Designing a minibinder against a Leptospira AbiEi antitoxin

The target is the AbiEi antitoxin, a transcriptional regulator of a type IV toxin-antitoxin system from Leptospira.

Target sequence, possibly a single domain: MYKTHQLVMEELSFYSAPKAKLSKMIKSNEIIHLKRGVFLDKNDTSYSLFSIASVLYGPSYISFESALAHYGMIPERVKGITSAIYNKKKNKKYHTPIGDFYYFYLPKSAYPFGIVRKAEDGQGYLIATPEKAILDVIYKNSKLKGVNELREFLVEDKRIEDGMLSRLNKIEVTKLCPIYNQRQCLLLPKMLRKFYA

Starting binder sequence: MSEAQRLARAAEREIEKNPGISIGEIAEFILKQVNGSPEEIEKAVEEALKDEEKGKIPSQLANAFIVFYEQFKAQQ

Predicted complex (target, then binder):
Amino acid sequence: MYKTHQLVMEELSFYSAPKAKLSKMIKSNEIIHLKRGVFLDKNDTSYSLFSIASVLYGPSYISFESALAHYGMIPERVKGITSAIYNKKKNKKYHTPIGDFYYFYLPKSAYPFGIVRKAEDGQGYLIATPEKAILDVIYKNSKLKGVNELREFLVEDKRIEDGMLSRLNKIEVTKLCPIYNQRQCLLLPKMLRKFYA
Amino acid sequence: MSEAQRLARAAEREIEKNPGISIGEIAEFILKQVNGSPEEIEKAVEEALKDEEKGKIPSQLANAFIVFYEQFKAQQ
Repeated sequence: MYKTHQLVMEELSFYSAPKAKLSKMIKSNEIIHLKRGVFLDKNDTSYSLFSIASVLYGPSYISFESALAHYGMIPERVKGITSAIYNKKKNKKYHTPIGDFYYFYLPKSAYPFGIVRKAEDGQGYLIATPEKAILDVIYKNSKLKGVNELREFLVEDKRIEDGMLSRLNKIEVTKLCPIYNQRQCLLLPKMLRKFYA
Repeated sequence: MSEAQRLARAAEREIEKNPGISIGEIAEFILKQVNGSPEEIEKAVEEALKDEEKGKIPSQLANAFIVFYEQFKAQQ
């Protein structure tokens, strides 16, 4: 679990100079300083990367390849944690001692739907549903022109298994696809009807 | 302490009671606690975003304010 500055100072309170001790621990890599007020013990492996992602930069939720991998929809190829961000106009990337974190913007209208809360050992995080995660991926590829190209992109480029596409909730896809106001997102329900009915 | 912080602490207690609580249920809880005028809602959301940026409320709870606000606006 990550620790707050207050918790760290409480744990170091029996040292004569807790702030100096903390500085030494950071320099010696006994504790990792991710950002202002966010710390990890070097040997702590109980933390949730998904939970940390929204603490590091937000408001955000887990989506894209990280969400697809979480649902077993693509081969596990986690090179970093991928998140969607609220009301931003620039993507962000952070390199940290615990891994890389990528943040991609969406239209404000698309952010608040198709998100669920999960908890791992009391560490809460927000993650896209399978349907929302696919639409978030499609949103980023504005060059898609038709349903054949979309299927090829999802299956060949993103390596999503046909069985997983066939199991998407088509009612949910139909509700979600227009919230992006992008033509490529409207292709998904049409593609599912053509190839995965 | 801001209204957003007060609401966030109340929401944290609901999460402790029900660790599996959904983002929609958290949003509904917050709605019951906020004055229902559009101006009051927008102000609470703005406070939540500022407080989250400063580390004063958890990002998960700021997300609940955003989910509520954007869904509320979509119904206008």

All structures and effects on binding described here are computed estimates, and none has been tested by experiment.

What does E52L/S59N/Q60E do to the starting binder? Its E52 grazes target S54, G58 and P59, its S59 hydrogen-bonds to the backbone of target S54, and its Q60 rests against target G124.

Prediction: The modelled interaction gets stronger, and this variant becomes the current lead. L52 settles against target G58 and P59, N59 touches target S54 and bonds to the S60 backbone, and E60 forms a salt bridge with target R117. Any of the three swaps could be responsible.

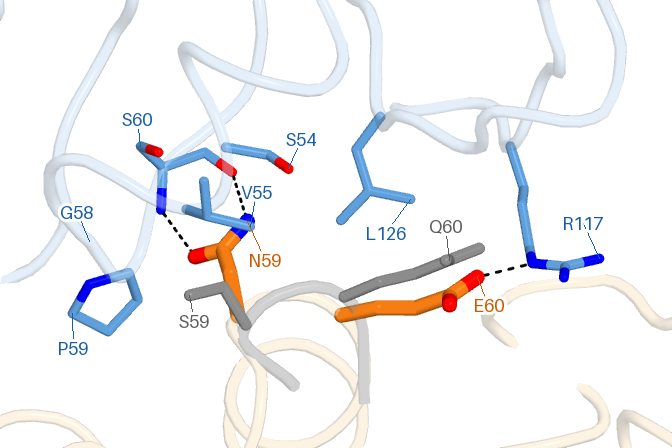
Binder swaps S59N/Q60E near target S54, S60 and R117, with old side chains gray, new ones orange and target residues blue. Here and below, any dashes link polar atoms that lie close in one sampled model; the text counts only contacts that most of the models share.

How does L49A/E70L fare? Binder L49 lies against target P59 and Y86, while binder E70 hydrogen-bonds to Y86 and touches target P112.

Prediction: The pair is expected to reduce affinity sharply, so the lead stands. The binder can no longer be placed reliably on the target. Lost nonpolar contact, a lost hydrogen bond or both may be the cause.

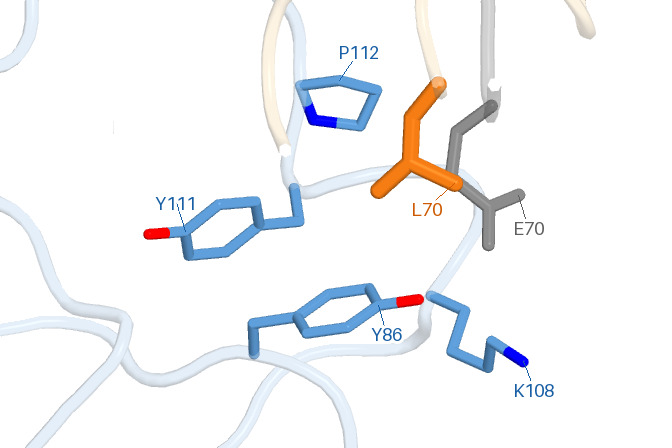
Binder swap E70L beside target Y86, Y111 and P112.

Does moving a methyl branch matter, as in I23L? In the binder's second helix, I23 contacts target L126.

Prediction: The swap is predicted to be beneficial and joins the lead. L23 reaches target I115 and R117 as well as L126. Branching farther from the backbone probably spreads the same nonpolar bulk across more of these strand residues.

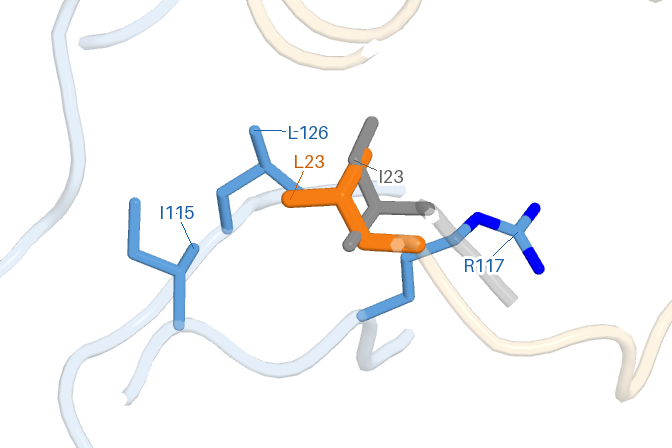
Binder swap I23L with target I115, R117 and L126.

What about L23M, which puts an unbranched chain where the binder's leucine meets target I115, R117 and L126?

Prediction: The modelled interaction gets weaker, and leucine stays. M23 holds on to R117 and L126 but misses I115. Isoleucine missed it too, which suggests that reaching I115 is part of leucine's advantage.

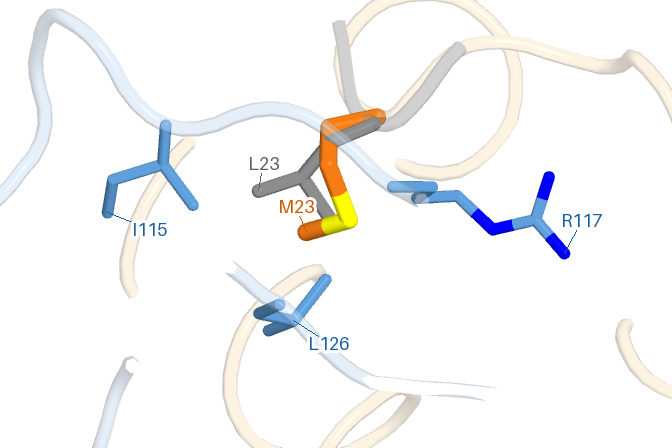
Binder swap L23M facing target I115, R117 and L126.

What follows from N59H, in the binder's fourth helix? N59 sits against target S54 and hydrogen-bonds to the backbone of target S60.

Prediction: This is predicted to be strongly deleterious and is dropped. H59 bonds to the backbone of target S54 instead and touches V55, while binder L52 loses target G58 and binder N63 stops packing against target Y111. The larger ring seems to sacrifice the S60 bond and unsettle its neighbours.

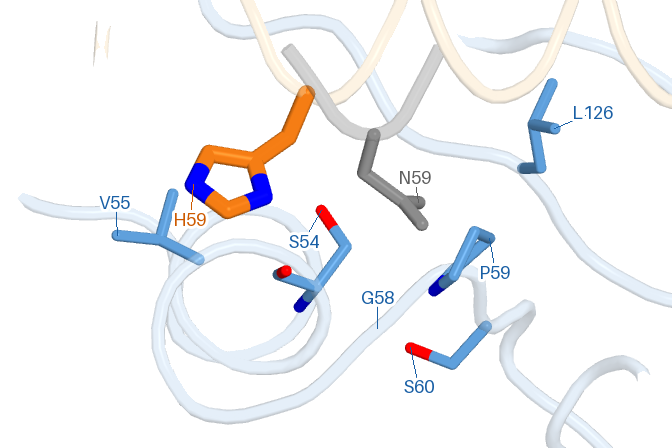
Binder swap N59H among target S54, V55, G58 and S60.

How does the interface respond to an aromatic ring, with I66Y? Binder I66 nestles among target P59, Y86 and Y111.

Prediction: The swap is expected to reduce affinity greatly, and the lead keeps isoleucine. No dependable bound arrangement emerges. Tyrosine is plausibly too bulky for a space already bordered by three rings.

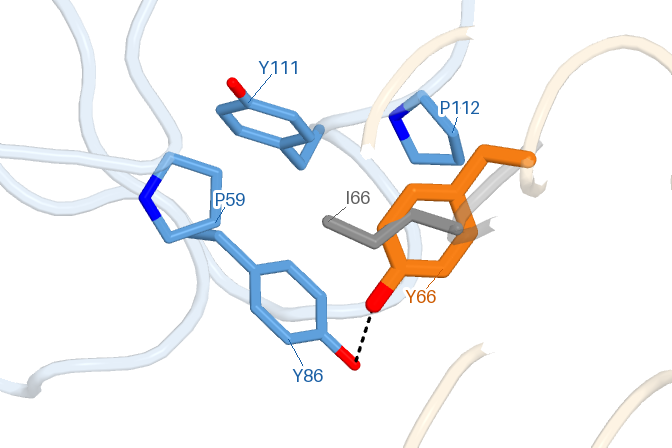
Binder swap I66Y amid target P59, Y86 and Y111.

What happens with E60A? Binder E60 lies along target R117 and pairs with its positive charge.

Prediction: The modelled interaction gets much weaker, so the lead is unchanged. A60 only brushes target L126. Alanine gives up both charge and reach, and this variant alone cannot tell us which matters.

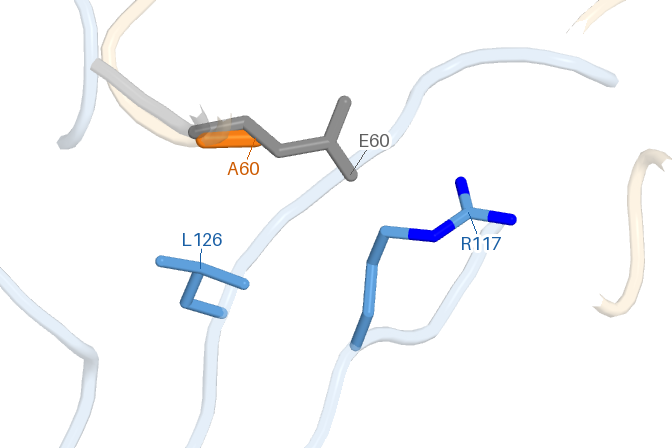
Binder swap E60A near target R117 and L126.

And E60I, which replaces the same binder glutamate, salt-bridged to target R117, with a branched hydrocarbon?

Prediction: Isoleucine is expected to enhance affinity and enters the current lead. I60 packs against target L126, so the salt bridge appears dispensable. Taken with alanine, this suggests that the position needs enough side chain to make firm contact, and that nonpolar contact serves well.

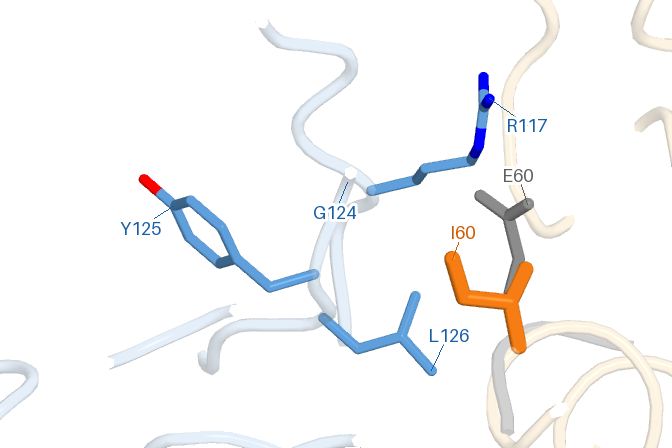
Binder swap E60I alongside target R117, G124, Y125 and L126.

What comes of K54E/I66A? Binder K54 has a backbone hydrogen bond with target R36, and binder I66 contacts target P59, Y86 and Y111.

Prediction: Together they are predicted to be deleterious, and neither is kept. E54 finds no lasting partner, and A66 retains only Y86. Alanine probably leaves a gap, though the charge reversal and the lost R36 bond may also count.

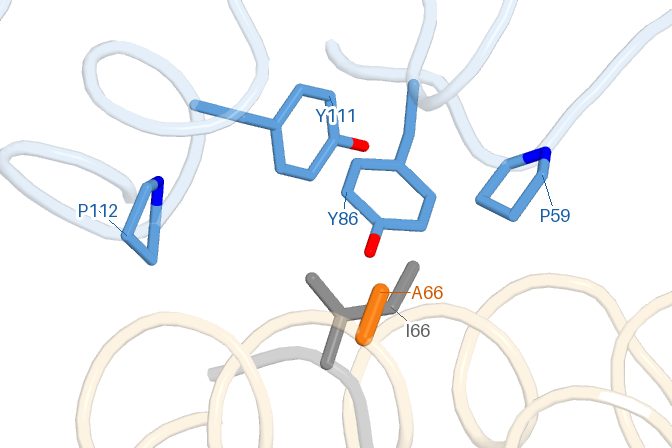
Binder swap I66A with target P59, Y86 and Y111.

Where does I66V/E70R take us? Binder I66 touches target P59, Y86 and Y111, and binder E70 bonds to Y86 while leaning on target P112.

Prediction: The modelled interaction becomes far weaker, and the variant is set aside. V66 loses P59, and R70 keeps only P112. Arginine may also be unwelcome near the positive target K108, but the two swaps cannot be judged separately.

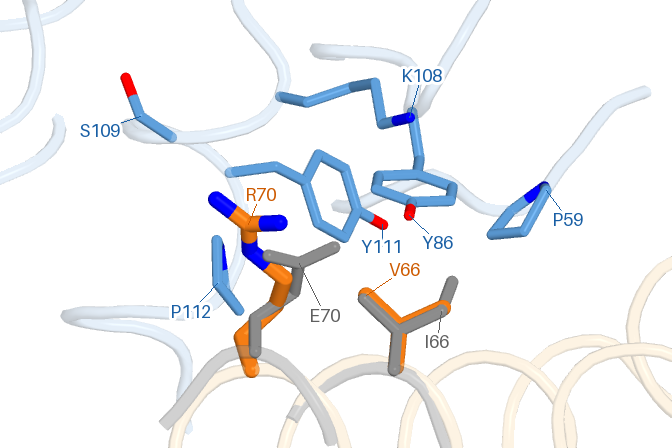
Binder swaps I66V/E70R near target P59, Y86, K108 and P112.

What is the effect of I21M? From a binder loop, I21 makes a backbone hydrogen bond to target R117.

Prediction: The swap is predicted to be neutral, and the lead stays as it is. M21 makes the same bond, and binder I26 gains contact with R117. A bond made through the backbone presumably depends little on the side chain.

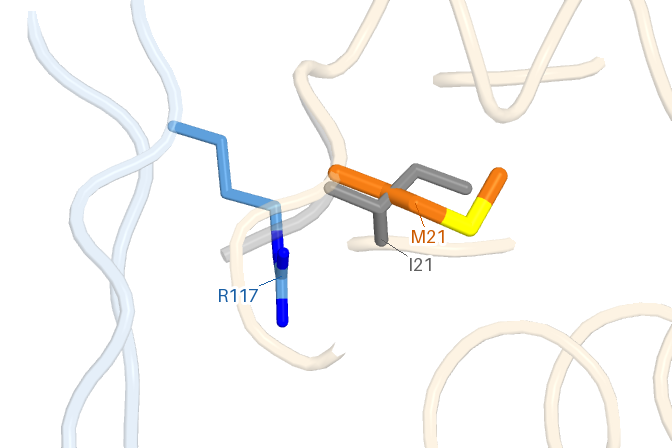
Binder swap I21M next to target R117.

How about N59S/I66M, which restores the starting serine and adds a flexible methionine? Binder N59 engages target S54 and the S60 backbone, and binder I66 meets target P59, Y86 and Y111.

Prediction: A large loss of affinity is expected, so both swaps are discarded. The binder's placement is too uncertain for contacts to be read. Serine may be too short to reach target S60, and methionine may fit less snugly than isoleucine.

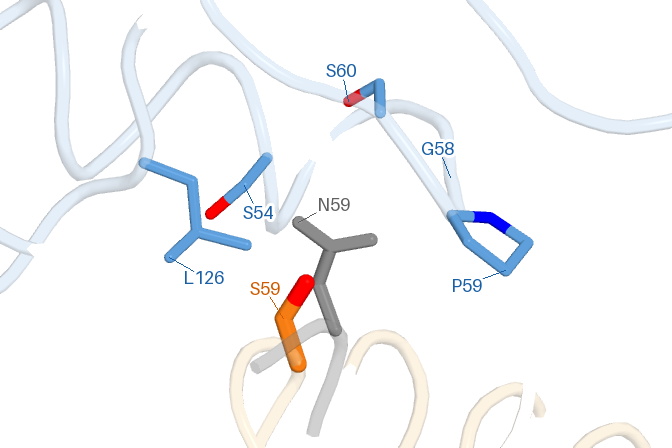
Binder swap N59S by target S54, P59 and S60.

What should we expect from I26W/N59L/E70Q? Binder I26 skims target R117, binder N59 bonds to the backbone of target S60, and binder E70 contacts target Y86 and P112.

Prediction: The combination is predicted to be highly deleterious and is not carried forward. It yields no trustworthy complex. Leucine cannot make asparagine's side-chain hydrogen bonds, but tryptophan's bulk or the lost negative charge could matter as much.

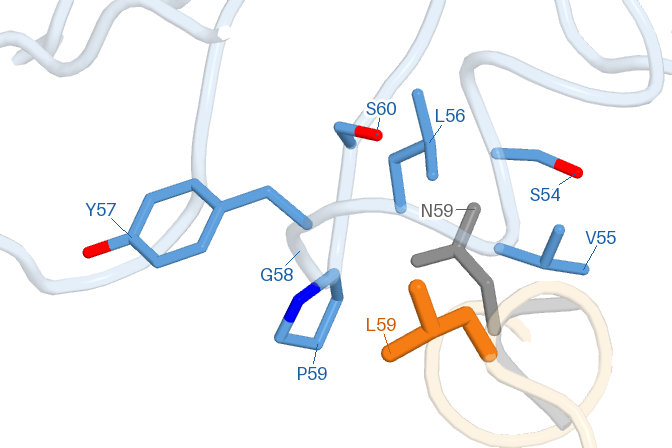
Binder swap N59L with target S54, V55, P59 and S60.

What does L23Q/I66L/V67M bring? Binder L23 rests on target I115 and L126, binder I66 on target P59, Y86 and Y111, and binder V67 only lightly on target P112.

Prediction: The modelled interaction weakens greatly, leaving the lead in place. L66 and M67 keep their predecessors' partners, but Q23 loses I115. Binder N63 also loses its bond to target S60, and binder L49 parts from Y86. A polar amide on a nonpolar patch and a shifted fourth helix are both possible reasons.

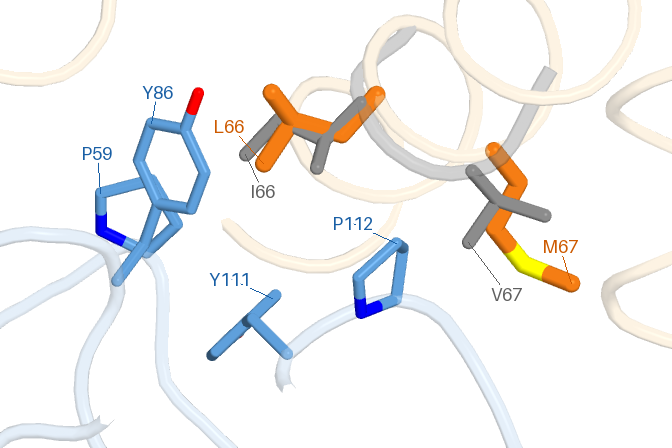
Binder swaps I66L/V67M facing target P59, Y86, Y111 and P112.

What if an amide becomes an acid, in N63E? Binder N63 hydrogen-bonds to target Y111 and the backbone of target S60, and lies against Y111 and target L126.

Prediction: This is expected to reduce affinity severely, and asparagine remains. The model settles on no reliable binding position. Asparagine both donates and accepts hydrogen bonds, whereas the longer, charged glutamate only accepts them, so it probably cannot satisfy the same partners.

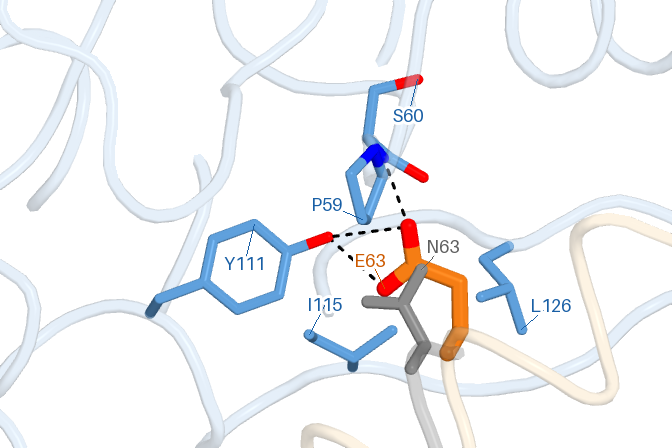
Binder swap N63E among target S60, Y111 and L126.

How does V67T/E70G compare with the current lead? Binder V67 just reaches target P112, while binder E70 lies against P112 and bonds to target Y86.

Prediction: The variant is predicted to be deleterious and is not adopted. T67 grazes P112, and G70 has only faint contact with target P112 and F113. Losing Y86 is a plausible cost, and both new residues tend to favor helices less than those they replace.

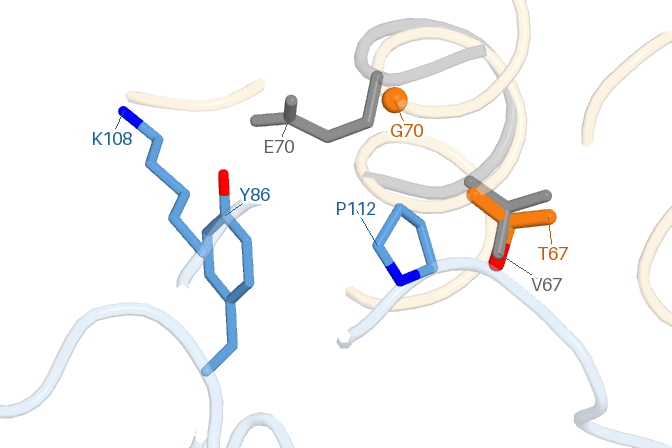
Binder swaps V67T/E70G near target Y86, K108 and P112.

What does E3L/I21M do? E3, in the binder's first helix, has no persistent contact with the target, and binder I21 has its backbone bond to target R117.

Prediction: The pair is expected to enhance affinity and is taken into the lead. L3 still has no steady partner, and M21 keeps the backbone bond. Binder E70 gains target F113, while binder L49 loses target P59. Since I21M alone looks neutral, E3L seems to contribute, by itself or together with M21, but the contacts do not explain how.

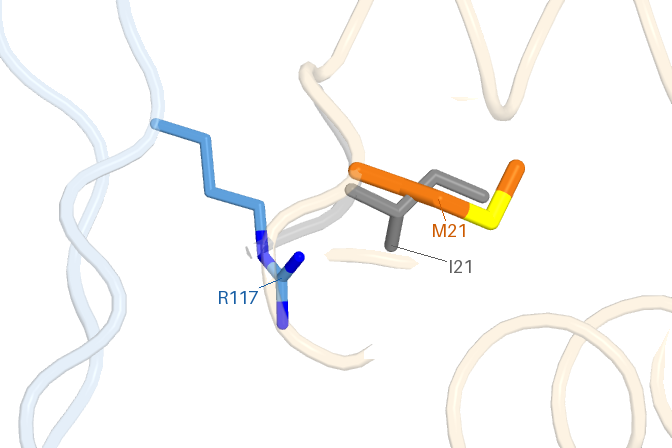
Binder swap I21M beside target R117.

The best design overall carries E3L/I21M/I23L/E52L/S59N/Q60I. Its interface is modelled with confidence, and its predicted interaction is far stronger than that of the starting binder.

Final sequence: MSLAQRLARAAEREIEKNPGMSLGEIAEFILKQVNGSPEEIEKAVEEALKDLEKGKIPNILANAFIVFYEQFKAQQ

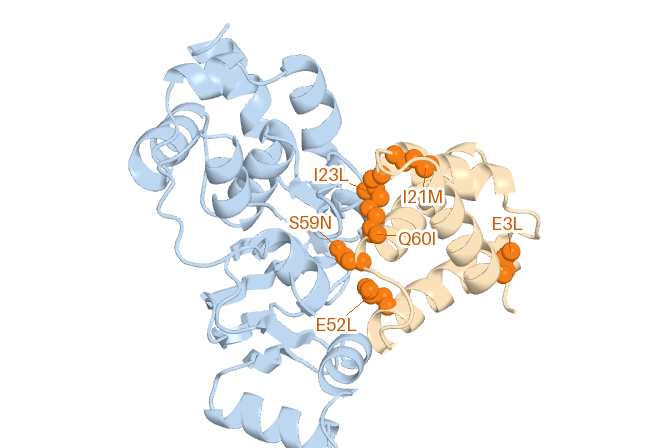
The whole final complex, with the target pale blue, the binder pale orange and side chains that differ from the start as orange spheres.

So what does this target want from a binder? The predictions favor an interface carried mainly by the fourth helix, with asparagine at binder positions 59 and 63 to bond to the backbone of target S60, and isoleucine at 66 to fit among target P59, Y86 and Y111. They favor branched nonpolar side chains, leucine at 23 and isoleucine at 60, over the target's I115, R117 and L126, with binder P19 and M21 holding R117 through backbone bonds. Binder L49, L52 and E70 complete the surface at target Y86, P59 and P112 respectively, though none is tested alone.

The predictions argue against histidine at binder position 59, alanine at 60, glutamate at 63, tyrosine at 66 and, less strongly, methionine at 23. Every variant that replaces I66 or E70 also fares worse, mostly alongside other swaps, so keeping both is the cautious choice.